# What a DUF2147 Domain Asks of a Small Helical Binder

The target is a DUF2147 domain-containing protein.

Target sequence: MRALSKLLVSLVVLTPLAQAAPPAPAANHPILGIWRLALPELRCVETYRFRGDGTTLVTSKEEISESEYRIPDKPSPKGFYKLEDRIVKDNGKQDCSGEIMEVGTQATNFLRFHPSGALFLMCSDETMEACIGPFERVEGEEA

Starting binder sequence: NSNMTPQEFLRIVLEKLLKNPDDLWKFYAKVRDLSSEEDEEEFEEFEKFIRKFVGDLDFSDEELKEKIRGLYKYLKEIKKNLKLR

Co-folded model of the target and the binder:
Amino acid sequence: MRALSKLLVSLVVLTPLAQAAPPAPAANHPILGIWRLALPELRCVETYRFRGDGTTLVTSKEEISESEYRIPDKPSPKGFYKLEDRIVKDNGKQDCSGEIMEVGTQATNFLRFHPSGALFLMCSDETMEACIGPFERVEGEEA
Amino acid sequence: NSNMTPQEFLRIVLEKLLKNPDDLWKFYAKVRDLSSEEDEEEFEEFEKFIRKFVGDLDFSDEELKEKIRGLYKYLKEIKKNLKLR
Repeated sequence: MRALSKLLVSLVVLTPLAQAAPPAPAANHPILGIWRLALPELRCVETYRFRGDGTTLVTSKEEISESEYRIPDKPSPKGFYKLEDRIVKDNGKQDCSGEIMEVGTQATNFLRFHPSGALFLMCSDETMEACIGPFERVEGEEA
Repeated sequence: NSNMTPQEFLRIVLEKLLKNPDDLWKFYAKVRDLSSEEDEEEFEEFEKFIRKFVGDLDFSDEELKEKIRGLYKYLKEIKKNLKLR
């Protein structure tokens, strides 16, 4: 029966390649760089760094967290980028809201960029009824 | 539609704002800057902005002001409770 031989060959050759490719954003992706989120009623500012290797660094009051993220290179038909991230490291300190984030926390959010590339909104979905921002690009940092 | 919820009114406002790219961003910048407390001067500036987009709706002046005030309070409540991380 030839099927037994083919099963062995197929399993060895092809599977690891598809699973090992991390989804780094394109080098000119509008998310890349450092962004500021003002929270005026909390008298607080958060800083979000998105790196080309698919990692983030977020500072919120005393909290410092690092995440792995994925984002498509092109927006949806409605102009949103689906951002998925997972916290991989956190210093266990309170953020602007007085909360402590847990390692392994995952989030899915929808980003809409201003045509200038200098601003974005982060929303819970594509309806834009529940958004935070604008996030403002920090000048002089890599885009 | 005098019984419209603040969420339904927000949807109408967003549809108007999406017609021009800069208007959406001005709106969310104003929402970001809203205080946690009610402030009549703040409300009047918010109302002035919103009326530029919804003045063609079939509401009386008083009805529109009430819907805009409902929206103003609703956005403050969303902002207070929204956590996307």

All the structures here, and every change in binding, were computed; nothing was measured at the bench.

## Where helix 1 meets helix 2

Trial 1 was p.Pro21Leu, at the start of the binder's helix 2. Placed in the working design, which at this point was the starting binder, it was predicted to shift binding unfavorably, by a plain margin. Pro21 had only grazed the target's Pro115, in a loop, and Leu21 did little more, brushing Arg112 and Pro115. Further along the helix, the binder's Arg32 gave up its contact with the target's Pro40 and touched Gly133 instead, while Arg85 lost its contact with Met101. Contacts this light don't explain the result well, though losing proline's rigidity at the head of a helix may have played a part. Pro21 stayed.

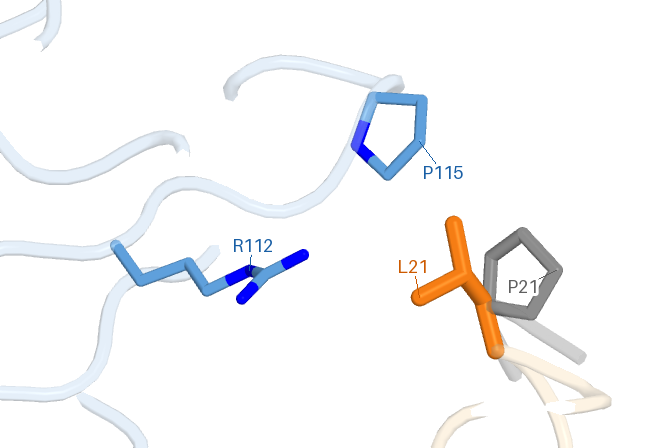
Close-up of p.Pro21Leu, with the old side chain in gray, the new one in orange and the target's Arg112 and Pro115 in blue. In every panel, a dashed line is a polar contact in that particular model; the text goes by what most predictions agree on, which may be fewer bonds.

Trial 2 was p.Asp22Glu, one position along. For this variant, binding to the target probably persisted unchanged. Asp22 had made a hydrogen bond to the target's His114, in a loop, and Glu22 made the same bond while also resting against the histidine. Both side chains carry a carboxylate, which is probably why the longer one could stand in for the shorter. With nothing gained, the working design kept its aspartate.

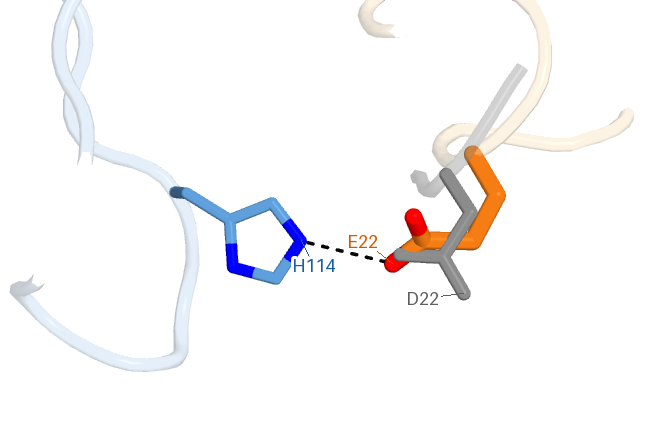
Close-up of p.Asp22Glu beside the target's His114.

Trial 3 was p.Leu18Val, near the end of helix 1. Its binding outlook was likely negative, again by a plain margin. Leu18 had made only faint contact with the target's Arg112 and Met128, and Val18 made no lasting contact at all. Elsewhere, the salt bridge between the binder's Lys83 and the target's Asp95 disappeared. Valine is the smaller side chain, so shorter reach may be part of the reason, but so slight a contact leaves much unexplained. The swap was not carried forward.

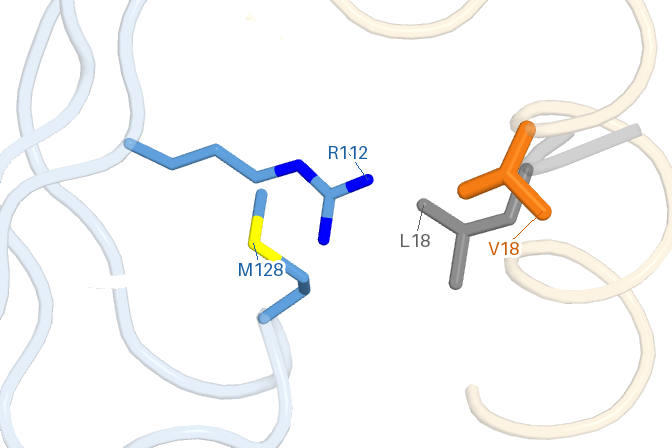
Close-up of p.Leu18Val beside the target's Arg112 and Met128.

## The tail and the middle of helix 2

Trial 4 was p.Arg85Leu, at the very last residue of the binder. Placed in the working design, it was predicted to shift binding unfavorably, and by a large margin. Arg85 had lain against the target's Tyr48 and Met101 and formed a salt bridge with Glu63, on a strand. Leu85 kept none of this. The neighboring Leu84 also lost its backbone hydrogen bond to Asn109, Lys83 lost its salt bridge with Asp95, and Trp25 lost contact with Phe120. An uncharged side chain cannot pair with Glu63, which is a likely part of the loss. Arg85 was kept.

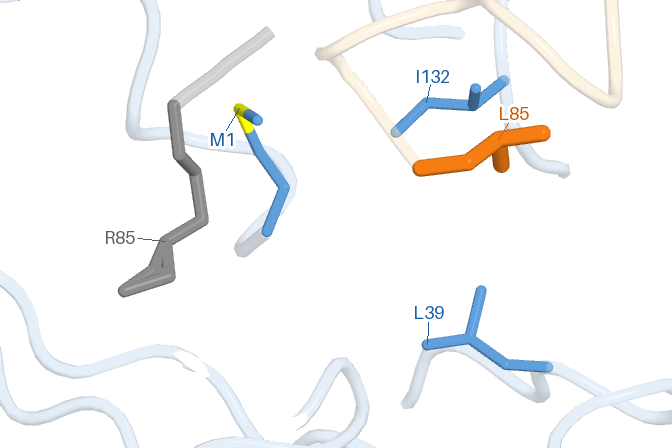
Close-up of p.Arg85Leu, with the old binder laid onto the new pose, beside the target's Met1, Leu39 and Ile132.

Trial 5 was p.Arg32Lys, toward the end of helix 2. For this variant, binding to the target probably deteriorated, by a plain margin. Arg32 had formed a salt bridge with the target's Glu136 and lain against Pro40 and Pro134. Lys32 used its side chain to hydrogen-bond to the backbone of Ala38 instead, and touched Gly133. Leu18, on helix 1, gained contact with Met128. Positive charge was preserved, yet the pairing with Glu136 was not; since other contacts arose in its place, the contact changes alone don't settle why the prediction fell. The working design kept Arg32.

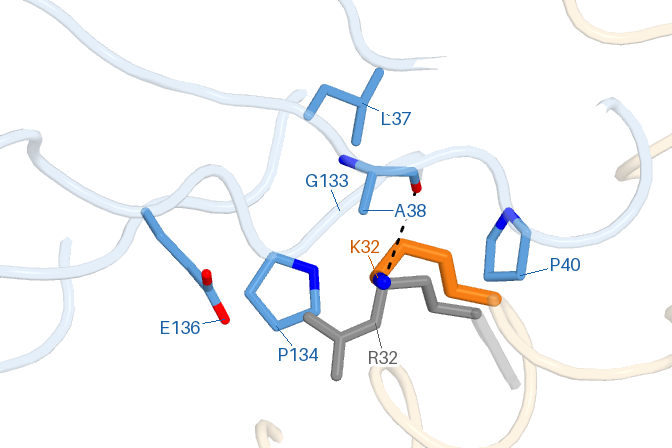
Close-up of p.Arg32Lys beside the target's Leu37, Ala38, Pro40, Gly133, Pro134 and Glu136.

Trial 6 was p.Tyr28Phe, in the middle of helix 2. Its binding outlook was likely neutral. Tyr28 had rested against the target's Leu121 and Cys131, both on strands, with its side chain hydrogen-bonded to the backbone of Met128. Phe28 lacks the hydroxyl and so lost that bond, but it held on to Leu121 and Cys131 and added Pro134. The aromatic ring probably supplies most of what matters here. Tyr28 remained in place.

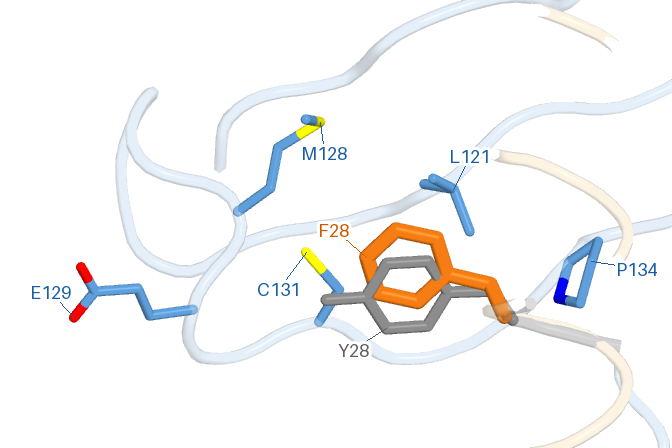
Close-up of p.Tyr28Phe beside the target's Leu121, Met128, Glu129, Cys131 and Pro134.

## Helix 4, the tail and the end of helix 1

Trial 7 was p.Ile78Val, on helix 4. Placed in the working design, it was predicted to leave binding to the target where it was. Ile78 had touched the target's Ala130, on a strand, and Val78 did the same. In the tail, Leu84 picked up a contact with Asn109. Both side chains are greasy and branched, and alanine offers little surface, so a small reduction in size probably cost little. The isoleucine stayed.

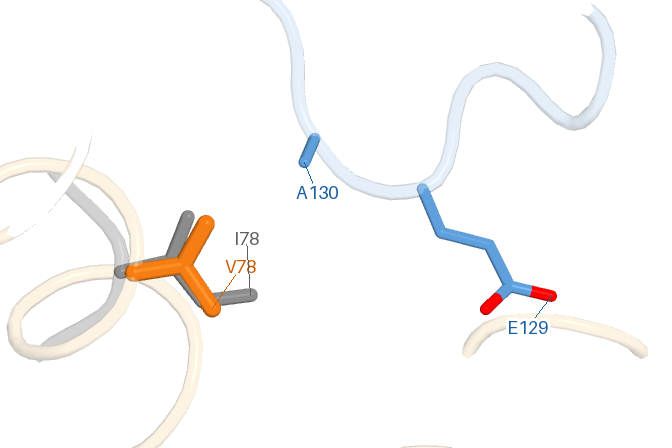
Close-up of p.Ile78Val beside the target's Glu129 and Ala130.

Trial 8 was p.Leu84Phe, in the tail next to Arg85. For this variant, binding to the target probably persisted unchanged. Leu84 had made a backbone hydrogen bond to the target's Asn109 and lain against Met122, Cys123, Ser124 and Ile132. Phe84 kept all of that and added contacts with Asn109 and Cys131. Meanwhile the binder's Leu82 lost its contacts with Cys131 and Ile132, and Lys83 lost its salt bridge with Asp95. The larger ring may simply have traded its neighbor's contacts for its own. Leu84 was retained.

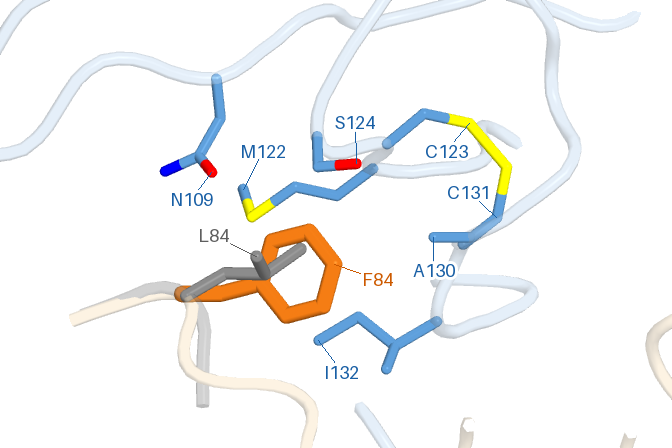
Close-up of p.Leu84Phe beside the target's Asn109, Met122, Cys123, Ser124, Ala130, Cys131 and Ile132.

Trial 9 was p.Leu18Glu, a return to the end of helix 1. Its binding outlook was likely neutral. Where Leu18 had only skimmed Arg112 and Met128, Glu18 formed a salt bridge with Arg112, on a target strand. Opposite charges make that pairing sensible, yet no predicted gain came with it. One possibility is that the new attraction was offset by the cost of stripping water from both charged groups. The working design was left alone.

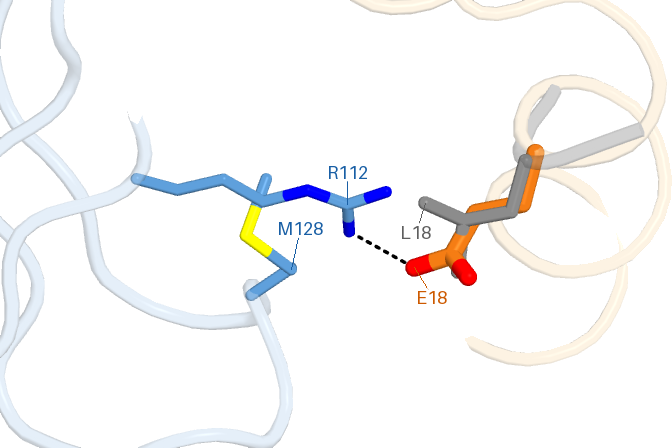
Close-up of p.Leu18Glu beside the target's Arg112 and Met128.

Trial 10 was p.Arg85Trp, back at the binder's last residue. Placed in the working design, it was predicted to shift binding unfavorably, by a large margin. Arg85's salt bridge with the target's Glu63 and its contacts with Tyr48 and Met101 were all gone, and Trp85 managed only a passing touch on Ala107. Tryptophan offers far more surface than leucine, but like leucine it has no charge to offer Glu63, so the missing charge is a reasonable suspect in both trials. Arg85 stayed.

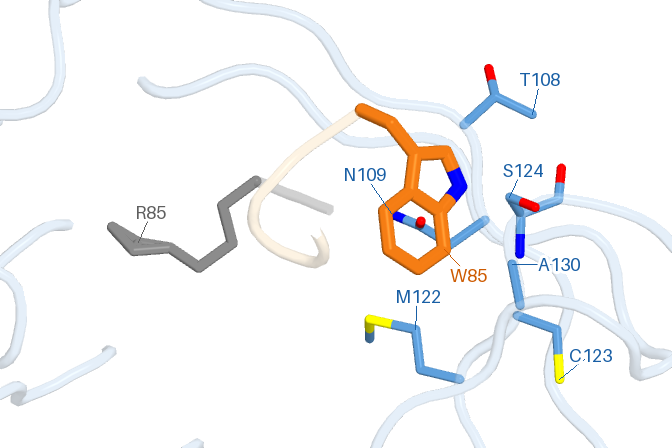
Close-up of p.Arg85Trp, with the old binder laid onto the new pose, beside the target's Thr108, Asn109, Met122, Cys123, Ser124 and Ala130.

## Facing His114 and Glu129

Trial 11 was p.Asp22Leu, near the start of helix 2. For this variant, binding to the target probably deteriorated, and by a large margin. Asp22's hydrogen bond to the target's His114 was lost, and Leu22 made only slight contact with that histidine. A leucine side chain cannot hydrogen-bond, which probably matters here, especially as glutamate at the same position had kept both the bond and the predicted binding. The aspartate was kept.

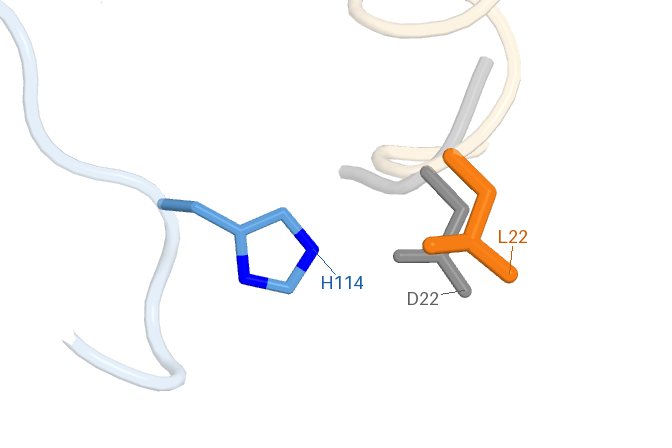
Close-up of p.Asp22Leu beside the target's His114.

Trial 12 was p.Arg11Gln, on helix 1. Its binding outlook was likely neutral. Arg11 had come only lightly against the target's Glu129, while Gln11 used its side chain to hydrogen-bond to the backbone of Thr127, in a loop. Around it, Gln7 gained contact with Glu129 and Pro21 with Pro115, but Leu14 lost Glu129 and Trp25 lost Phe120. These gains and losses may have roughly cancelled. Arg11 remained in the working design.

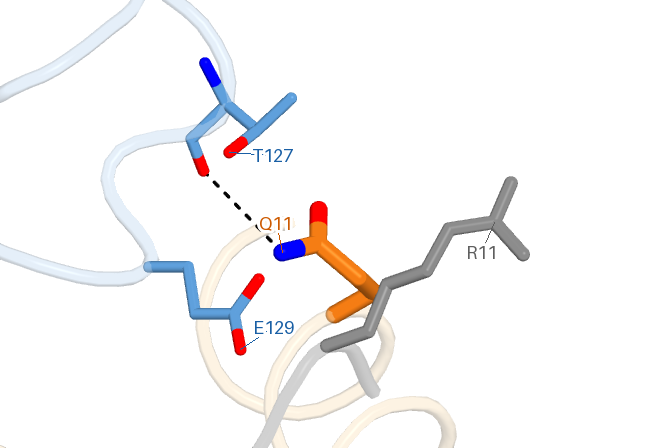
Close-up of p.Arg11Gln beside the target's Thr127 and Glu129.

## The tail strand and the ring at position 25

Trial 13 was p.Leu84Thr, in the tail. Placed in the working design, it was predicted to shift binding favorably, by a plain margin. Leu84 had lain against Met122, Cys123, Ser124 and Ile132. Thr84 let go of Cys123 and Ser124 but held Met122 and Ile132, kept the backbone hydrogen bond to Asn109, and both touched and hydrogen-bonded to Tyr48, on a target strand. The salt bridge between Lys83 and Asp95 was lost. A small side chain that is part polar, part greasy probably suits this mixed surface. Thr84 was carried forward, making this the new working design.

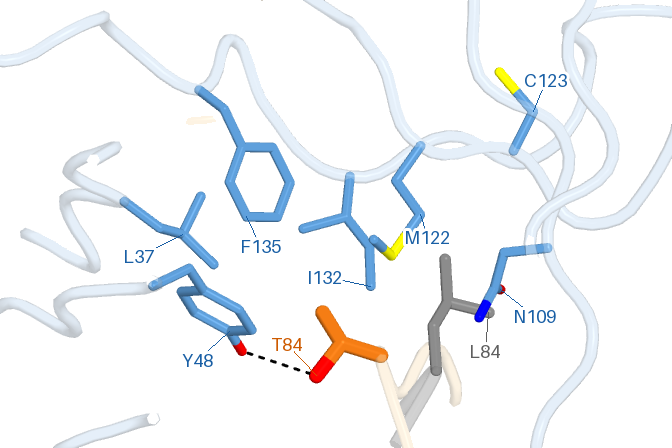
Close-up of p.Leu84Thr beside the target's Leu37, Tyr48, Asn109, Met122, Cys123, Ile132 and Phe135.

Trial 14 was p.Trp25Phe, in helix 2, made on the design that already carried Thr84. For this variant, binding to the target probably improved, by a plain margin. Trp25 had sat among the target's Arg112, Phe113, His114, Leu119, Phe120, Leu121 and Pro134. Phe25 gave up only Arg112 and kept all the others. The smaller, wholly nonpolar ring may fit these mostly greasy neighbors more comfortably, though the contacts themselves show a small loss rather than a gain. Phe25 joined Thr84 in the working design.

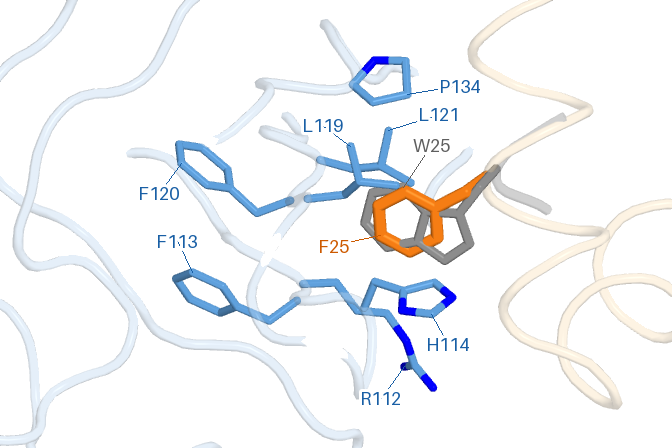
Close-up of p.Trp25Phe beside the target's Arg112, Phe113, His114, Leu119, Phe120, Leu121 and Pro134.

## Along helix 4 and back across the helices

Trial 15 was p.Lys79Gln, on helix 4. Its binding outlook was likely neutral. In the starting binder Lys79 had formed a salt bridge with the target's Glu41, but in the working design it made only a glancing contact there. Gln79 lightly touched Cys131 instead. With the charge doing so little, removing it probably cost little. The lysine stayed.

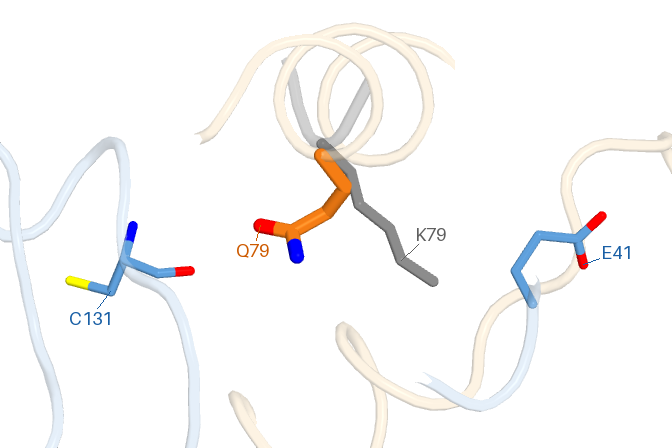
Close-up of p.Lys79Gln beside the target's Glu41 and Cys131.

Trial 16 was p.Tyr28Phe, the swap from trial 6, now alongside Thr84 and Phe25. Placed in the working design, it was predicted to leave binding to the target where it was. The side chain's hydrogen bond to the backbone of Met128 went once more, while Phe28 rested against Leu121, Met128 and Cys131. As before, keeping the ring probably made up for losing the hydroxyl. Tyr28 was kept.

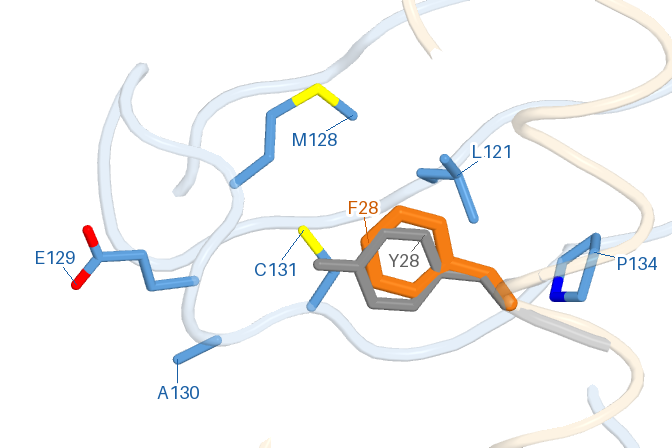
Close-up of p.Tyr28Phe beside the target's Leu121, Met128, Glu129, Ala130, Cys131 and Pro134.

Trial 17 was p.Arg32Gln, toward the end of helix 2. For this variant, binding to the target probably persisted unchanged. Arg32 had touched Pro40 and held a salt bridge with Glu136. Gln32 lost both, hydrogen-bonded through its side chain to the backbone of Ala38, and touched Gly133. Those are the same new contacts Lys32 made in trial 5, where the prediction fell, so the lost salt bridge cannot be the whole story. The two swaps were also made on different versions of the design. Arg32 remained.

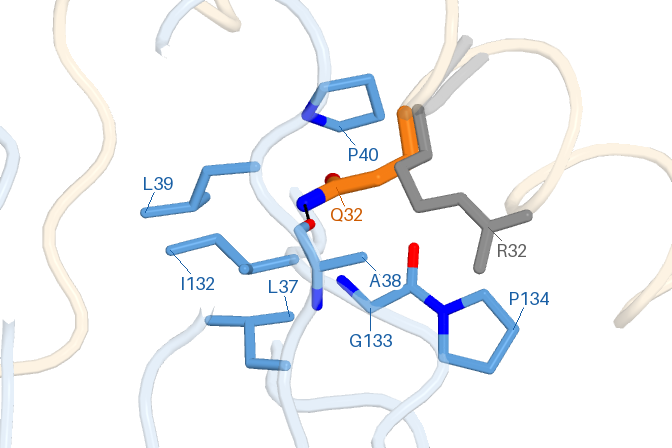
Close-up of p.Arg32Gln beside the target's Leu37, Ala38, Leu39, Pro40, Ile132, Gly133 and Pro134.

Trial 18 was p.Leu14Phe, in the middle of helix 1. Its binding outlook was likely negative, by a plain margin. Leu14 had rested against the target's Met128 and Glu129, and Phe14 touched the same two residues. The contact pattern therefore offers no explanation; the bulkier ring may simply fit less well. Leu14 was retained.

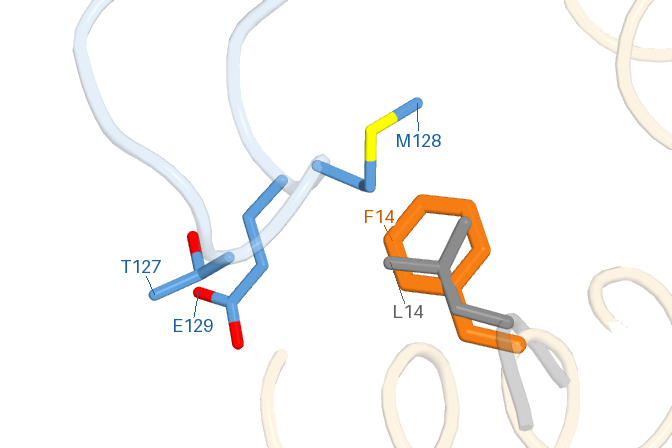
Close-up of p.Leu14Phe beside the target's Thr127, Met128 and Glu129.

Trial 19 was p.Asp22Glu, the swap from trial 2 in the newer background. Placed in the working design, it was again predicted to leave binding to the target where it was. Glu22 kept the hydrogen bond to His114 and added contact with it, just as before. The shared carboxylate remains the likeliest reason. Asp22 stayed.

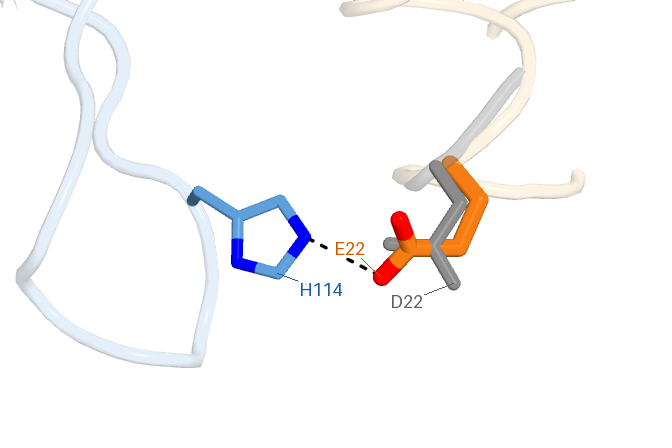
Close-up of p.Asp22Glu beside the target's His114.

## The best design

The best design overall is the one set by trial 14: the starting binder with p.Leu84Thr and p.Trp25Phe. Its predicted binding is far better than the starting binder's, and its modelled interface is a confident one.

Final binder sequence: NSNMTPQEFLRIVLEKLLKNPDDLFKFYAKVRDLSSEEDEEEFEEFEKFIRKFVGDLDFSDEELKEKIRGLYKYLKEIKKNLKTR

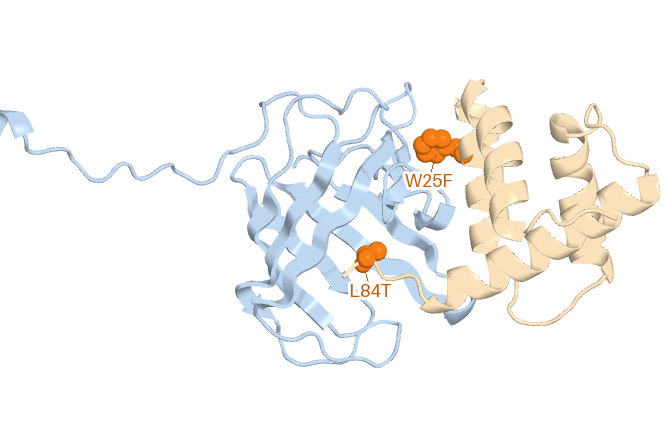
The whole final complex, with the target in pale blue, the binder in pale orange and the side chains that differ from the start as orange spheres.

## What this target wants from a binder

The predictions favor a greasy center with well-placed polar contacts around it. In helix 2, position 25 wants an aromatic side chain among Phe113, His114, Leu119, Phe120, Leu121 and Pro134, and phenylalanine is favored over tryptophan. Position 28 also suits an aromatic ring, with or without tyrosine's hydroxyl. On helix 1, leucine is favored over phenylalanine at position 14, against Met128 and Glu129.

Position 22 wants a carboxylate facing His114. Aspartate and glutamate serve about equally, while leucine is heavily penalized. The tail's last residue, position 85, is the other sensitive spot. Its arginine meets Glu63 and Asp95 in the final model, and neither leucine nor tryptophan could replace it. Just before it, position 84 favors a small threonine that can hydrogen-bond to Tyr48; a larger phenylalanine brought more contacts but no predicted gain.

Other positions give softer advice. Proline is favored over leucine at position 21, for reasons the contacts don't show. At position 18, valine looks worse than leucine, and a salt bridge from glutamate adds nothing. Position 32 tolerated glutamine but not lysine, in different backgrounds, so arginine is the cautious choice. Positions 11, 78 and 79 accepted the modest swaps tried there.

Above all, the predictions advise against trading the charged or hydrogen-bonding groups at positions 22 and 85 for greasy ones, and against assuming that a bigger side chain or an extra contact will mean tighter binding.